Nanobody variants against bacterial COG2929

Target, a bacterial protein of the COG2929 family: MDFEYDINKSKQNKEKHNIDFEEAKLLWNDYNLIELPSKNNDNLENRFLLIGKIEKNYYTSIVTYRKEIIRIISVRRSRKKEIELYEKNR

Starting nanobody (VHH): QVQLQESGGGLVQAGGSLRLSCAASGGTSSLLVMGWFRQAPGKEREFVAASHWYDGRTYYADSVRGRFTISRDNAKNTVYLEMNSLKPEDTAVYYCAAKLPSVRPVHDERGYDFWGQGTQVTVSS

Computed backbone of the complex, before any changes:
């Protein structure tokens, strides 16, 4: 399982959300990870919204796939409704 | 509509091996996961293994981890289940299944949108 991302976007994400994209890779260790289609702004590429846990905290990430590589676009703490989706449909 | 066709089931002695195949056809561009469930007589259907369509992530039930291997061939829209060190308790009908993105995790059968008709695997002593 291989990842890629823009290094400057990862640094910006760390400043804004206190998590960078290297740390975000841990999200893919969650056996209960859920993956939804994402409504992105331009629809130029298929994006997916992932909701899962790293340790005891919930995170939501936006990704796309390029030739079997996971491209991380953003990551943040999950919102209340996203946590509810994760817990309610287990 | 996605259609799934399993093959490779049969009778094998304990300790033996089998390889199941599942070919997908139809509108397969939206698939997220392909995988396998199984149902033994008198039991509920249970998750076995799955492969993520885009990045090749693999998932295994604890009961088969280390003995079964799932793989995919995206050029053929096909997943394979290599079953080794087979035990009588592996006897079941094995169903191929395919999943679109949803609020259900990979091991939850309720999140799978398309199902094959099943192939019988019988493991004798």
């Amino acid at each position: 399982m291989d990842f890629e991302y823009d290094i400057n976007k990862s640094k910006q994400n760390k400043e804004k959300h206190n998590i960078d994209f290297e740390e975000a890779k841990l999200l893919w260790n969650d056996y209960n990870l859920i993956e939804l289609p994402s409504k992105n702004n331009d629809n130029l590429e298929n994006r997916f919204l992932l909701i899962g846990k790293i340790e005891k905290n919930y995170y939501t990430s936006i990704v796309t796939y390029r030739k079997e590589i996971i491209r991380i676009i953003s990551v943040r703490r999950s919102r209340k409704k996203e946590i509810e989706l994760y817990e309610k449909n287990r | 509509q996605v259609q799934l066709q399993e093959s490779g089931g049969g009778l094998v002695q304990a300790g033996g091996s089998l390889r199941l195949s599942c070919a997908a056809s139809g509108g397969t561009s939206s698939l997220l996961v392909m995988g396998w469930f199984r149902q033994a007589p008198g039991k509920e259907r249970e998750f076995v293994a799955a492969s993520h369509w885009y990045d090749g992530r693999t998932y295994y039930a604890d009961s088969v981890r280390g003995r079964f291997t799932i793989s995919r061939d995206n050029a053929k829209n096909t997943v394979y289940l290599e079953m080794n060190s087979l035990k009588p308790e592996d006897t079941a009908v094995y169903y191929c299944a395919a999943k679109l993105p949803s609020v259900r995790p990979v091991h939850d059968e309720r999140g799978y949108d398309f199902w094959g008709q099943g192939t019988q695997v019988t493991v004798s002593s």

Residues are numbered sequentially along each chain, without an antibody numbering scheme. All structures and binding outcomes here came from computational prediction, and none was measured in an experiment.

The site spanned the target strand carrying I34, E35, L36 and P37, the strand residues F48, Y65 and I70, and the helical residues W28, L85 and N89, with loop residues such as M1, Y31, N32 and E68 around them.

In the starting model, binder L32 in CDR1 rested on target E35. In CDR2, H52 hydrogen bonded to target E35, while Y54 and D55 gathered around target Y65. Binder R57 formed a salt bridge with target E35, hydrogen bonded to Y65 and lay against M1 and W28. Framework R72 paired with target E68. CDR3 reached the target's central strand through P101 and S102, target N89 through V103, and the target's Y31 and N32 loop through P105 and H107. This nanobody served as the initial working design, and every substitution below was made in the binder.

P101N/H107V, both in CDR3, was predicted to bind much more weakly. Binder P101 had nestled against target L36, P37 and F48, and H107 had leaned on target Y31 while hydrogen bonding to N32. The variant could not be placed reliably on the target. Asparagine is more polar and flexible than proline, and valine has no side-chain hydrogen bond to offer, so either could have been responsible. Neither was kept.

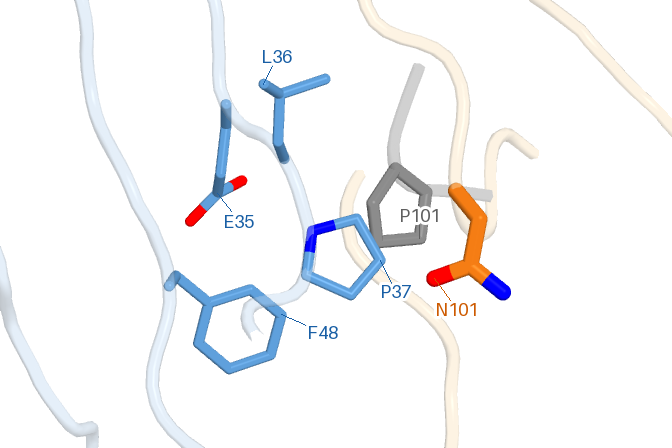
P101N beside target E35, L36, P37 and F48, with the old side chain in gray, the new one in orange and target residues in blue. These views use one predicted model apiece and draw its polar contacts as dashes; the text follows the consensus of the predictions, so the two can differ.

D55T/E109P was predicted to stabilize the complex and became the working design. In CDR2, T55 sat against target Y65 and I70 as the aspartate had, while CDR3 position 109 had no lasting target contact before or after. Binder R57 gained a hydrogen bond to the target W28 backbone but gave up its packing on W28 and its bonds to E35 and Y65. Removing negative charge near a greasy patch may have helped, as may stiffening CDR3, but the contacts did not clearly explain the gain.

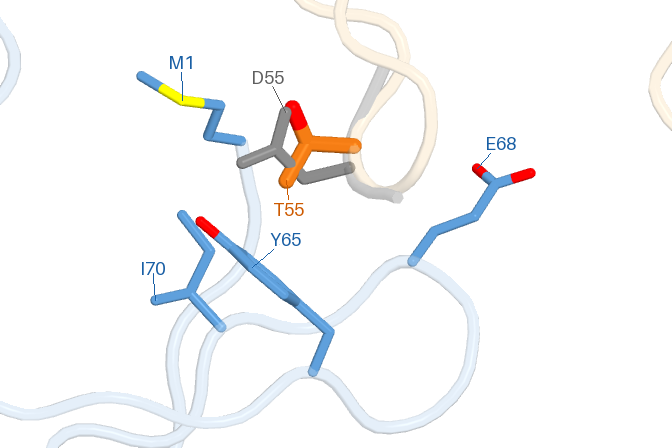
D55T with target M1, Y65, E68 and I70.

With S102R in CDR3, predicted affinity fell sharply, and the serine was retained. Binder S102 had formed a backbone-to-backbone hydrogen bond with target E35, and the variant had no dependable binding mode. Arginine might seem a natural partner for glutamate, but this contact used the main chain, and a long side chain may have been hard to fit so close to the strand.

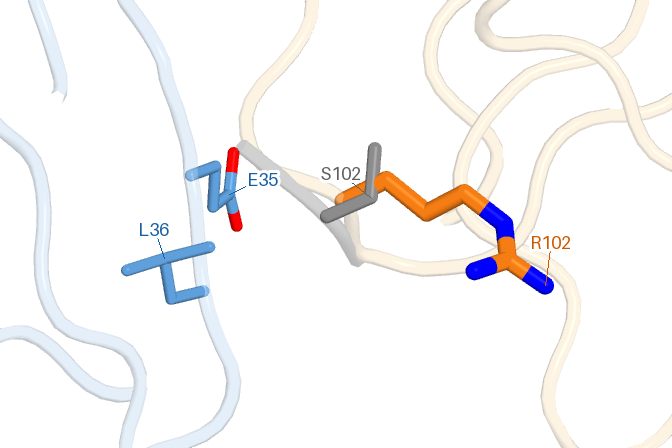
S102R next to target E35 and L36.

L32P/R104G was expected to be a far weaker binder and was set aside. Binder L32 had rested on target E35, and R104 in CDR3 on target N89; afterward the model found no convincing arrangement of the complex. Proline restricts the backbone and glycine loosens it, so either loop could have changed shape as well as losing a contact.

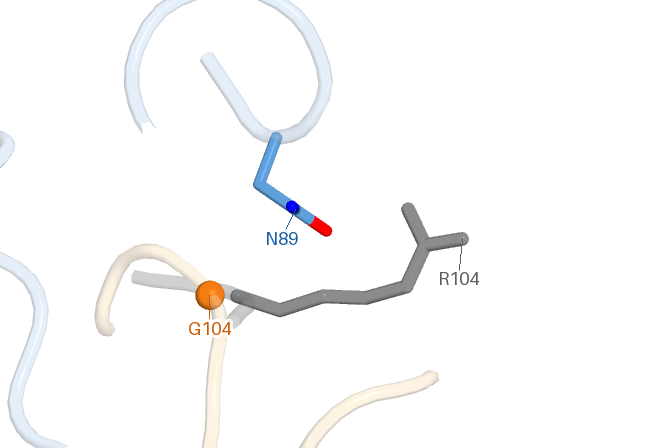
R104G and target N89.

Y54R/H107P was predicted to destabilize the complex severely and was dropped. Binder Y54 had lain against both target F48 and Y65, whereas arginine reached only Y65. P107 merely grazed target Y31 and made no hydrogen bond to N32. Binder P101 also came away from target L36 and F48, and a new hydrogen bond from binder N74 to target E68 evidently did not compensate. Loss of packing around F48 was a plausible cause, though it could not be separated from the loss at position 107.

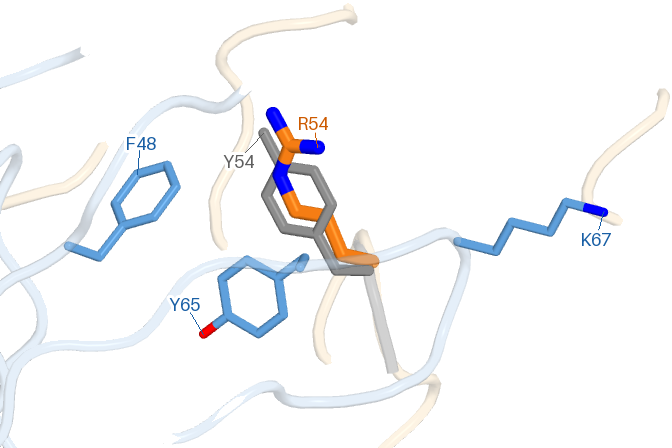
Y54R among target F48, Y65 and K67.

Predicted affinity rose with V103S, which joined the working design. In CDR3, the valine had packed against target L36 and N89. Serine instead touched target L85 and hydrogen bonded to N89 through both its side chain and its backbone, while binder R57 regained its packing on target W28. A small hydroxyl group probably suited the N89 amide better than a branched hydrocarbon, even at the cost of the L36 contact.

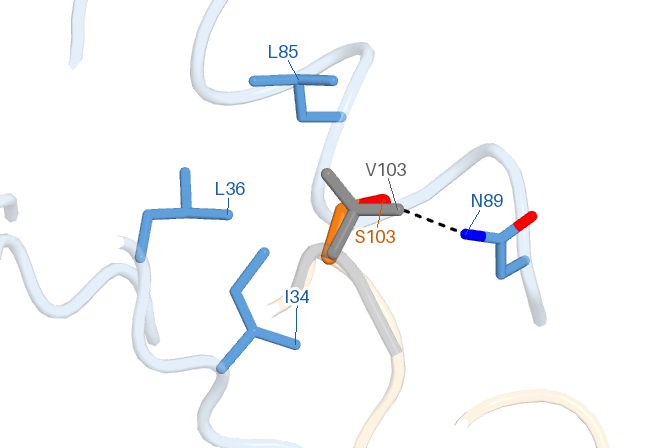
V103S with target I34, L36, L85 and N89.

S102N/D108E left predicted affinity about the same and was not adopted. Binder N102 preserved the main-chain hydrogen bond to target E35. Farther along CDR3, D108 had only brushed target N89, and glutamate made no persistent contact. Binder R57 slipped off target W28. Asparagine appeared to fit at position 102, consistent with a contact that did not need the serine hydroxyl.

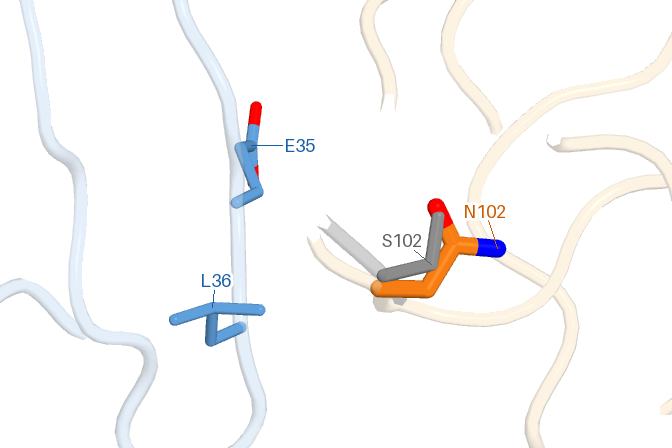
S102N beside target E35 and L36.

S103R/D108N was predicted to bind more weakly, so the working design stood. Binder R103 lay against target L85 and N89 but lost the serine's hydrogen bonds and brought a positive charge close to target K88. N108 only skimmed target N89 and R90, and binder Y59 picked up contact with target Y31. Lost hydrogen bonding and charge repulsion were likely costs, although this pair alone could not assign the blame.

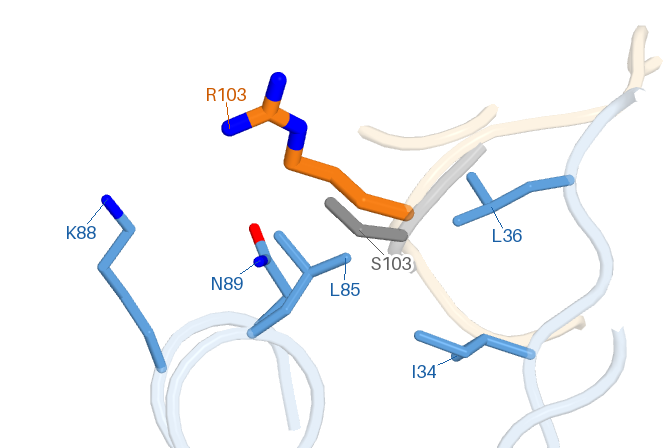
S103R near target I34, L36, L85, K88 and N89.

Y54W/H107A was expected to be a much weaker binder and was discarded. Despite its larger ring system, W54 touched target Y65 without reaching F48. A107 lost the histidine's contacts with target Y31 and N32. Binder R57 also left target M1 and W28 for Y31. As with Y54R/H107P, both positions lost contacts together, so it remained open whether tryptophan itself fitted poorly.

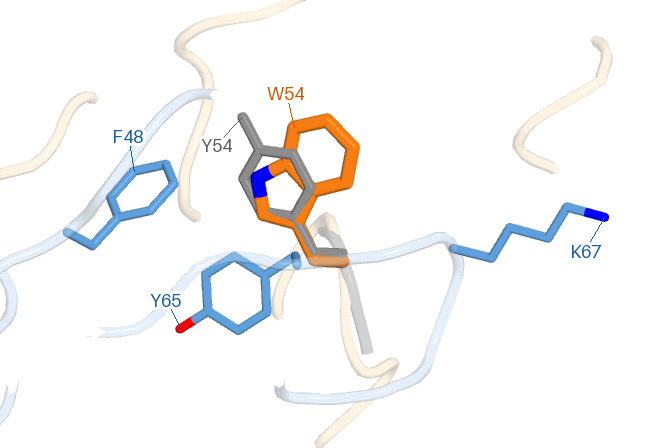
Y54W among target F48, Y65 and K67.

P105H in CDR3 was predicted to destabilize the complex and was not kept. The proline had packed against target N32 and I34. Histidine lay on target Y31 and N32 and hydrogen bonded to the Y31 backbone, but left I34. Binder H107 switched its hydrogen bond from target N32 to Y31, while binder R104 and R57 lost their packing on target N89 and W28, respectively. The new polar contacts apparently did not repay the loss of proline's compact fit.

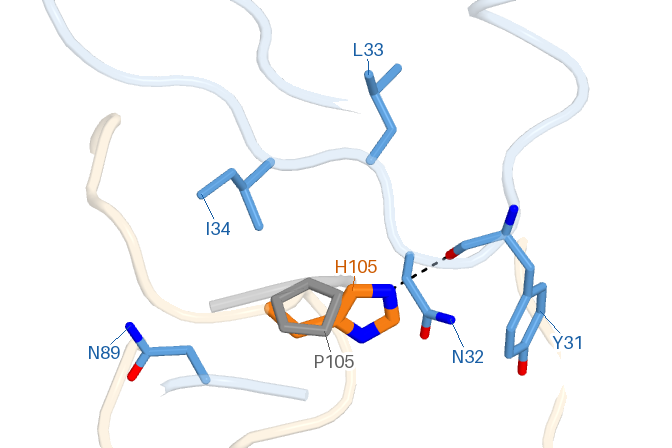
P105H with target Y31, N32, L33, I34 and N89.

S102R, now made in the design carrying V103S, lowered predicted affinity, and serine stayed. This time the complex could be modelled with the backbone hydrogen bond to target E35 intact, but arginine added no salt bridge. Binder R57 lost its packing on target W28, which had also happened with S102N/D108E at no evident cost. The contacts thus explained little, though both arginine variants suggested a poor fit for a long, charged side chain here.

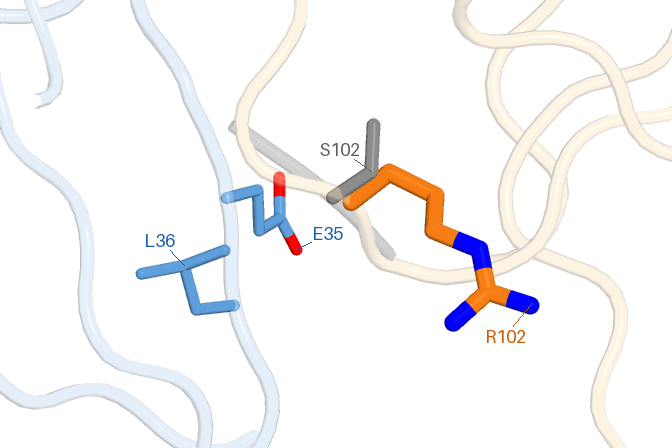
S102R alongside target E35 and L36.

S103R alone was predicted to bind far more weakly and was rejected. Arginine packed against target L85 and N89 and kept the backbone hydrogen bond to N89, but lost the side-chain one and again approached target K88. Like charges and a missing hydroxyl offered an explanation common to both R103 variants. Why the penalty was milder alongside D108N was unclear from the contacts.

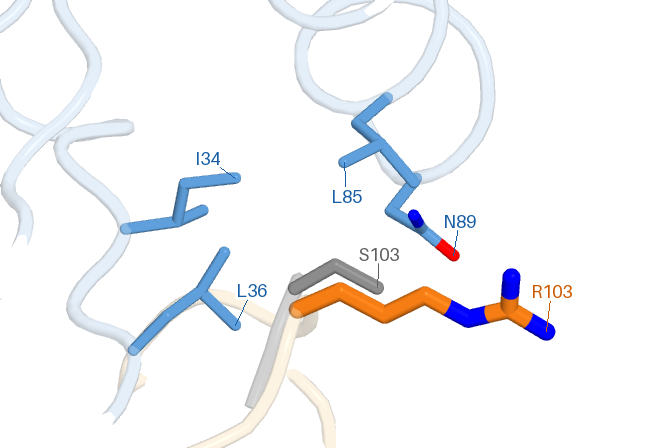
S103R with target I34, L36, L85 and N89.

For R57G/P101T, predicted affinity fell steeply, and the working design was unchanged. Binder R57 had covered target M1 and W28 and hydrogen bonded to the W28 backbone, while P101 had occupied the patch formed by target L36, P37 and F48. No trustworthy placement emerged for the variant. Glycine removed the reach of the arginine and threonine removed the proline ring, potentially weakening CDR2 and CDR3 at once.

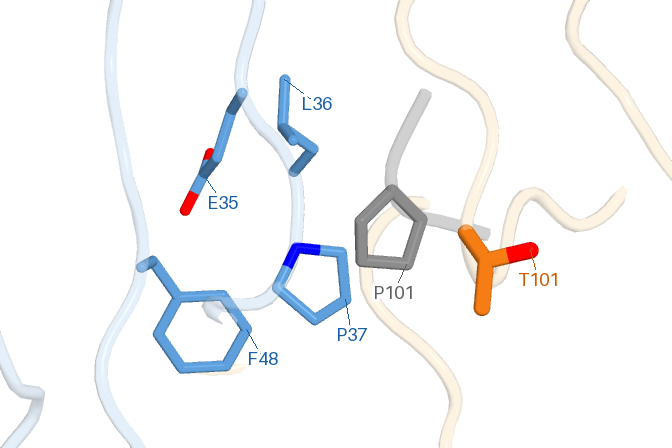
P101T next to target E35, L36, P37 and F48.

R104G by itself was predicted to destabilize the complex greatly and was not carried forward. In the working design, binder R104 both packed against and hydrogen bonded to target N89. Glycine made only glancing contact with target I34 and N89. Lost packing, added loop flexibility or both could account for this, and the result suggested that R104G might have been enough to undermine L32P/R104G.

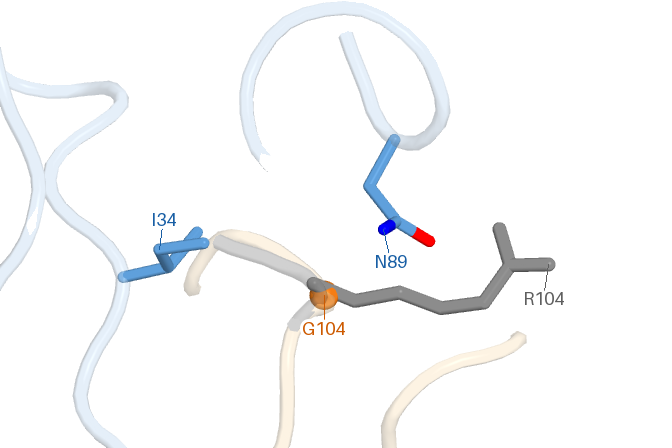
R104G near target I34 and N89.

R110L made no appreciable difference to predicted affinity, and arginine was retained. This CDR3 residue had been at the fringe of the interface, just brushing target N89, and leucine made no regular contact. Its charge seemed to contribute little in this design.

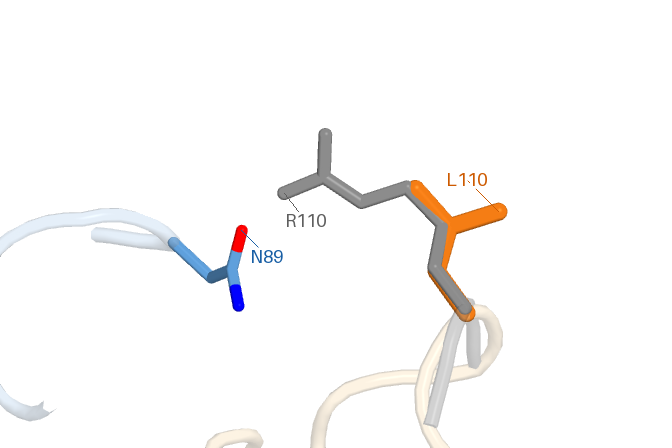
R110L and target N89.

R104T was expected to bind about as tightly as the working design and was not taken up. Threonine lost the arginine's hydrogen bond to target N89 but still packed against that residue. Set beside R104G, this suggested that position 104 needed a side chain to rest on N89 or steady the loop, while the positive charge and hydrogen bond were dispensable.

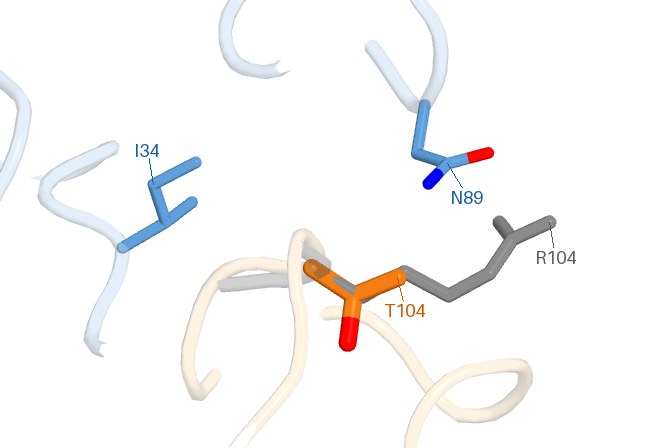
R104T beside target I34 and N89.

With T55Y, predicted affinity held roughly steady, so threonine remained. Tyrosine kept the contacts with target Y65 and I70 and extended to M1 and E68. The broader footprint brought no clear benefit, which suggested that this CDR2 position had room for a ring without needing one.

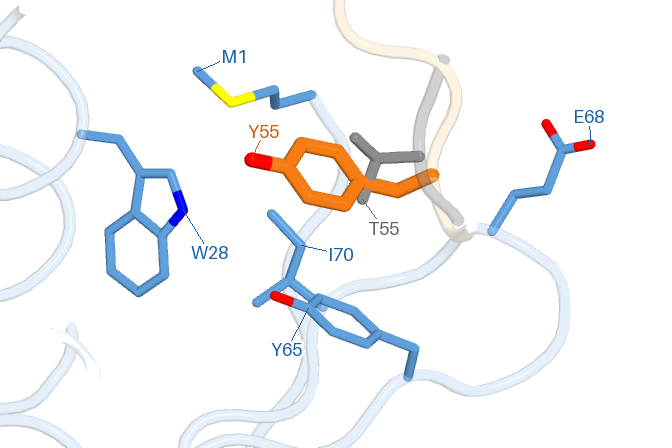
T55Y among target M1, W28, Y65, E68 and I70.

R57L/P101M was predicted to bind much more weakly and was abandoned. The model could not settle on a bound arrangement to replace the contacts of binder R57 with target M1 and W28, or of P101 with target L36, P37 and F48. Leucine could not supply arginine's hydrogen bond, and methionine, though hydrophobic, lacked proline's rigidity. Replacing P101 had coincided with a large predicted loss each time, but always alongside another substitution.

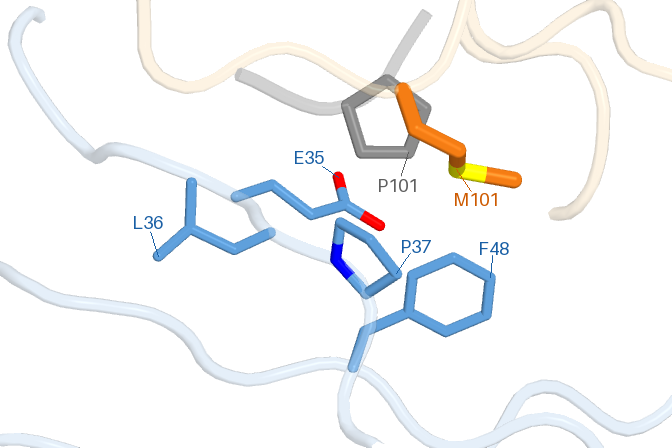
P101M with target E35, L36, P37 and F48.

S102N/R104H was expected to be a stronger binder and became the working design. Binder N102 kept the backbone hydrogen bond to target E35, and H104 packed on target N89 without the arginine's hydrogen bond. Binder R110 gained a hydrogen bond to the N89 backbone, while R57 lost its packing on target W28. A small adjustment of CDR3 around N89 may have helped. S102N had been neutral when paired with D108E, but R104H was never tried alone, so the credit belonged to the pair.

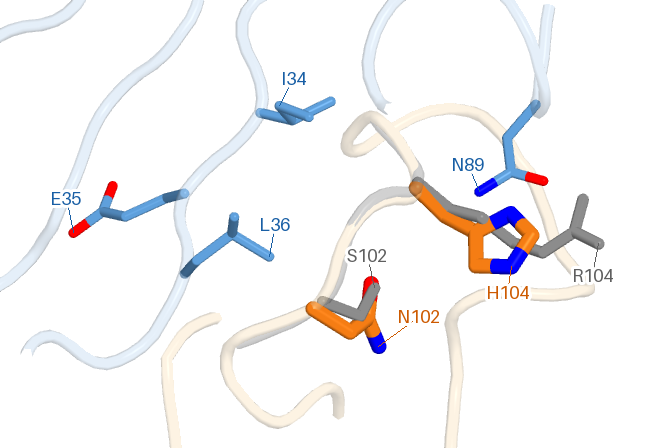
S102N/R104H with target I34, E35, L36 and N89.

The best design overall carried D55T, S102N, V103S, R104H and E109P. It was predicted to bind far more tightly than the starting nanobody, and its interface was modelled with confidence.

Final nanobody: QVQLQESGGGLVQAGGSLRLSCAASGGTSSLLVMGWFRQAPGKEREFVAASHWYTGRTYYADSVRGRFTISRDNAKNTVYLEMNSLKPEDTAVYYCAAKLPNSHPVHDPRGYDFWGQGTQVTVSS

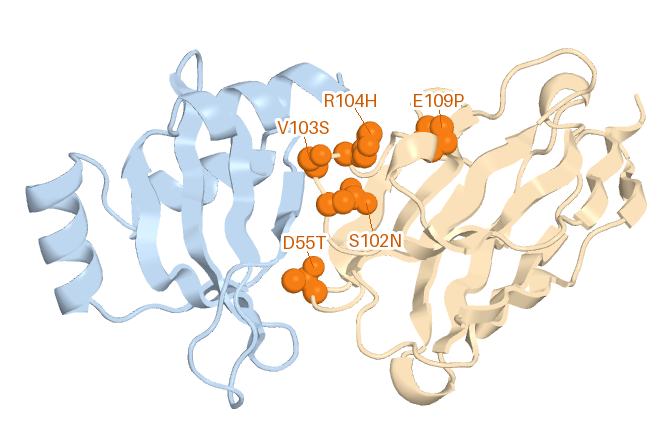
The whole final complex, with the target in pale blue, the binder in pale orange and side chains that differ from the start as orange spheres.

Taken together, the predictions favored a CDR3 that followed the target's central strand and fitted closely around N89. On the binder, that meant serine or asparagine at 102 for the backbone pairing with target E35, a small hydrogen-bonding serine at 103, and a side chain at 104 able to pack on target N89, whether histidine, arginine or threonine. Proline was preferred to histidine at 105, against target N32 and I34.

The predictions also favored keeping binder P101 on the target's L36, P37 and F48 patch, Y54 across target F48 and Y65, R57 at target M1 and W28, H107 at target Y31 and N32, and L32 on target E35, although these were only ever changed in pairs. Binder H52 and R72 kept their polar contacts with target E35 and E68 but were not varied. Position 55 accepted threonine or tyrosine, and 110 tolerated leucine before the S102N/R104H change. The clearest things to avoid, by these predictions, were arginine at 102, arginine at 103 near target K88, and glycine at 104.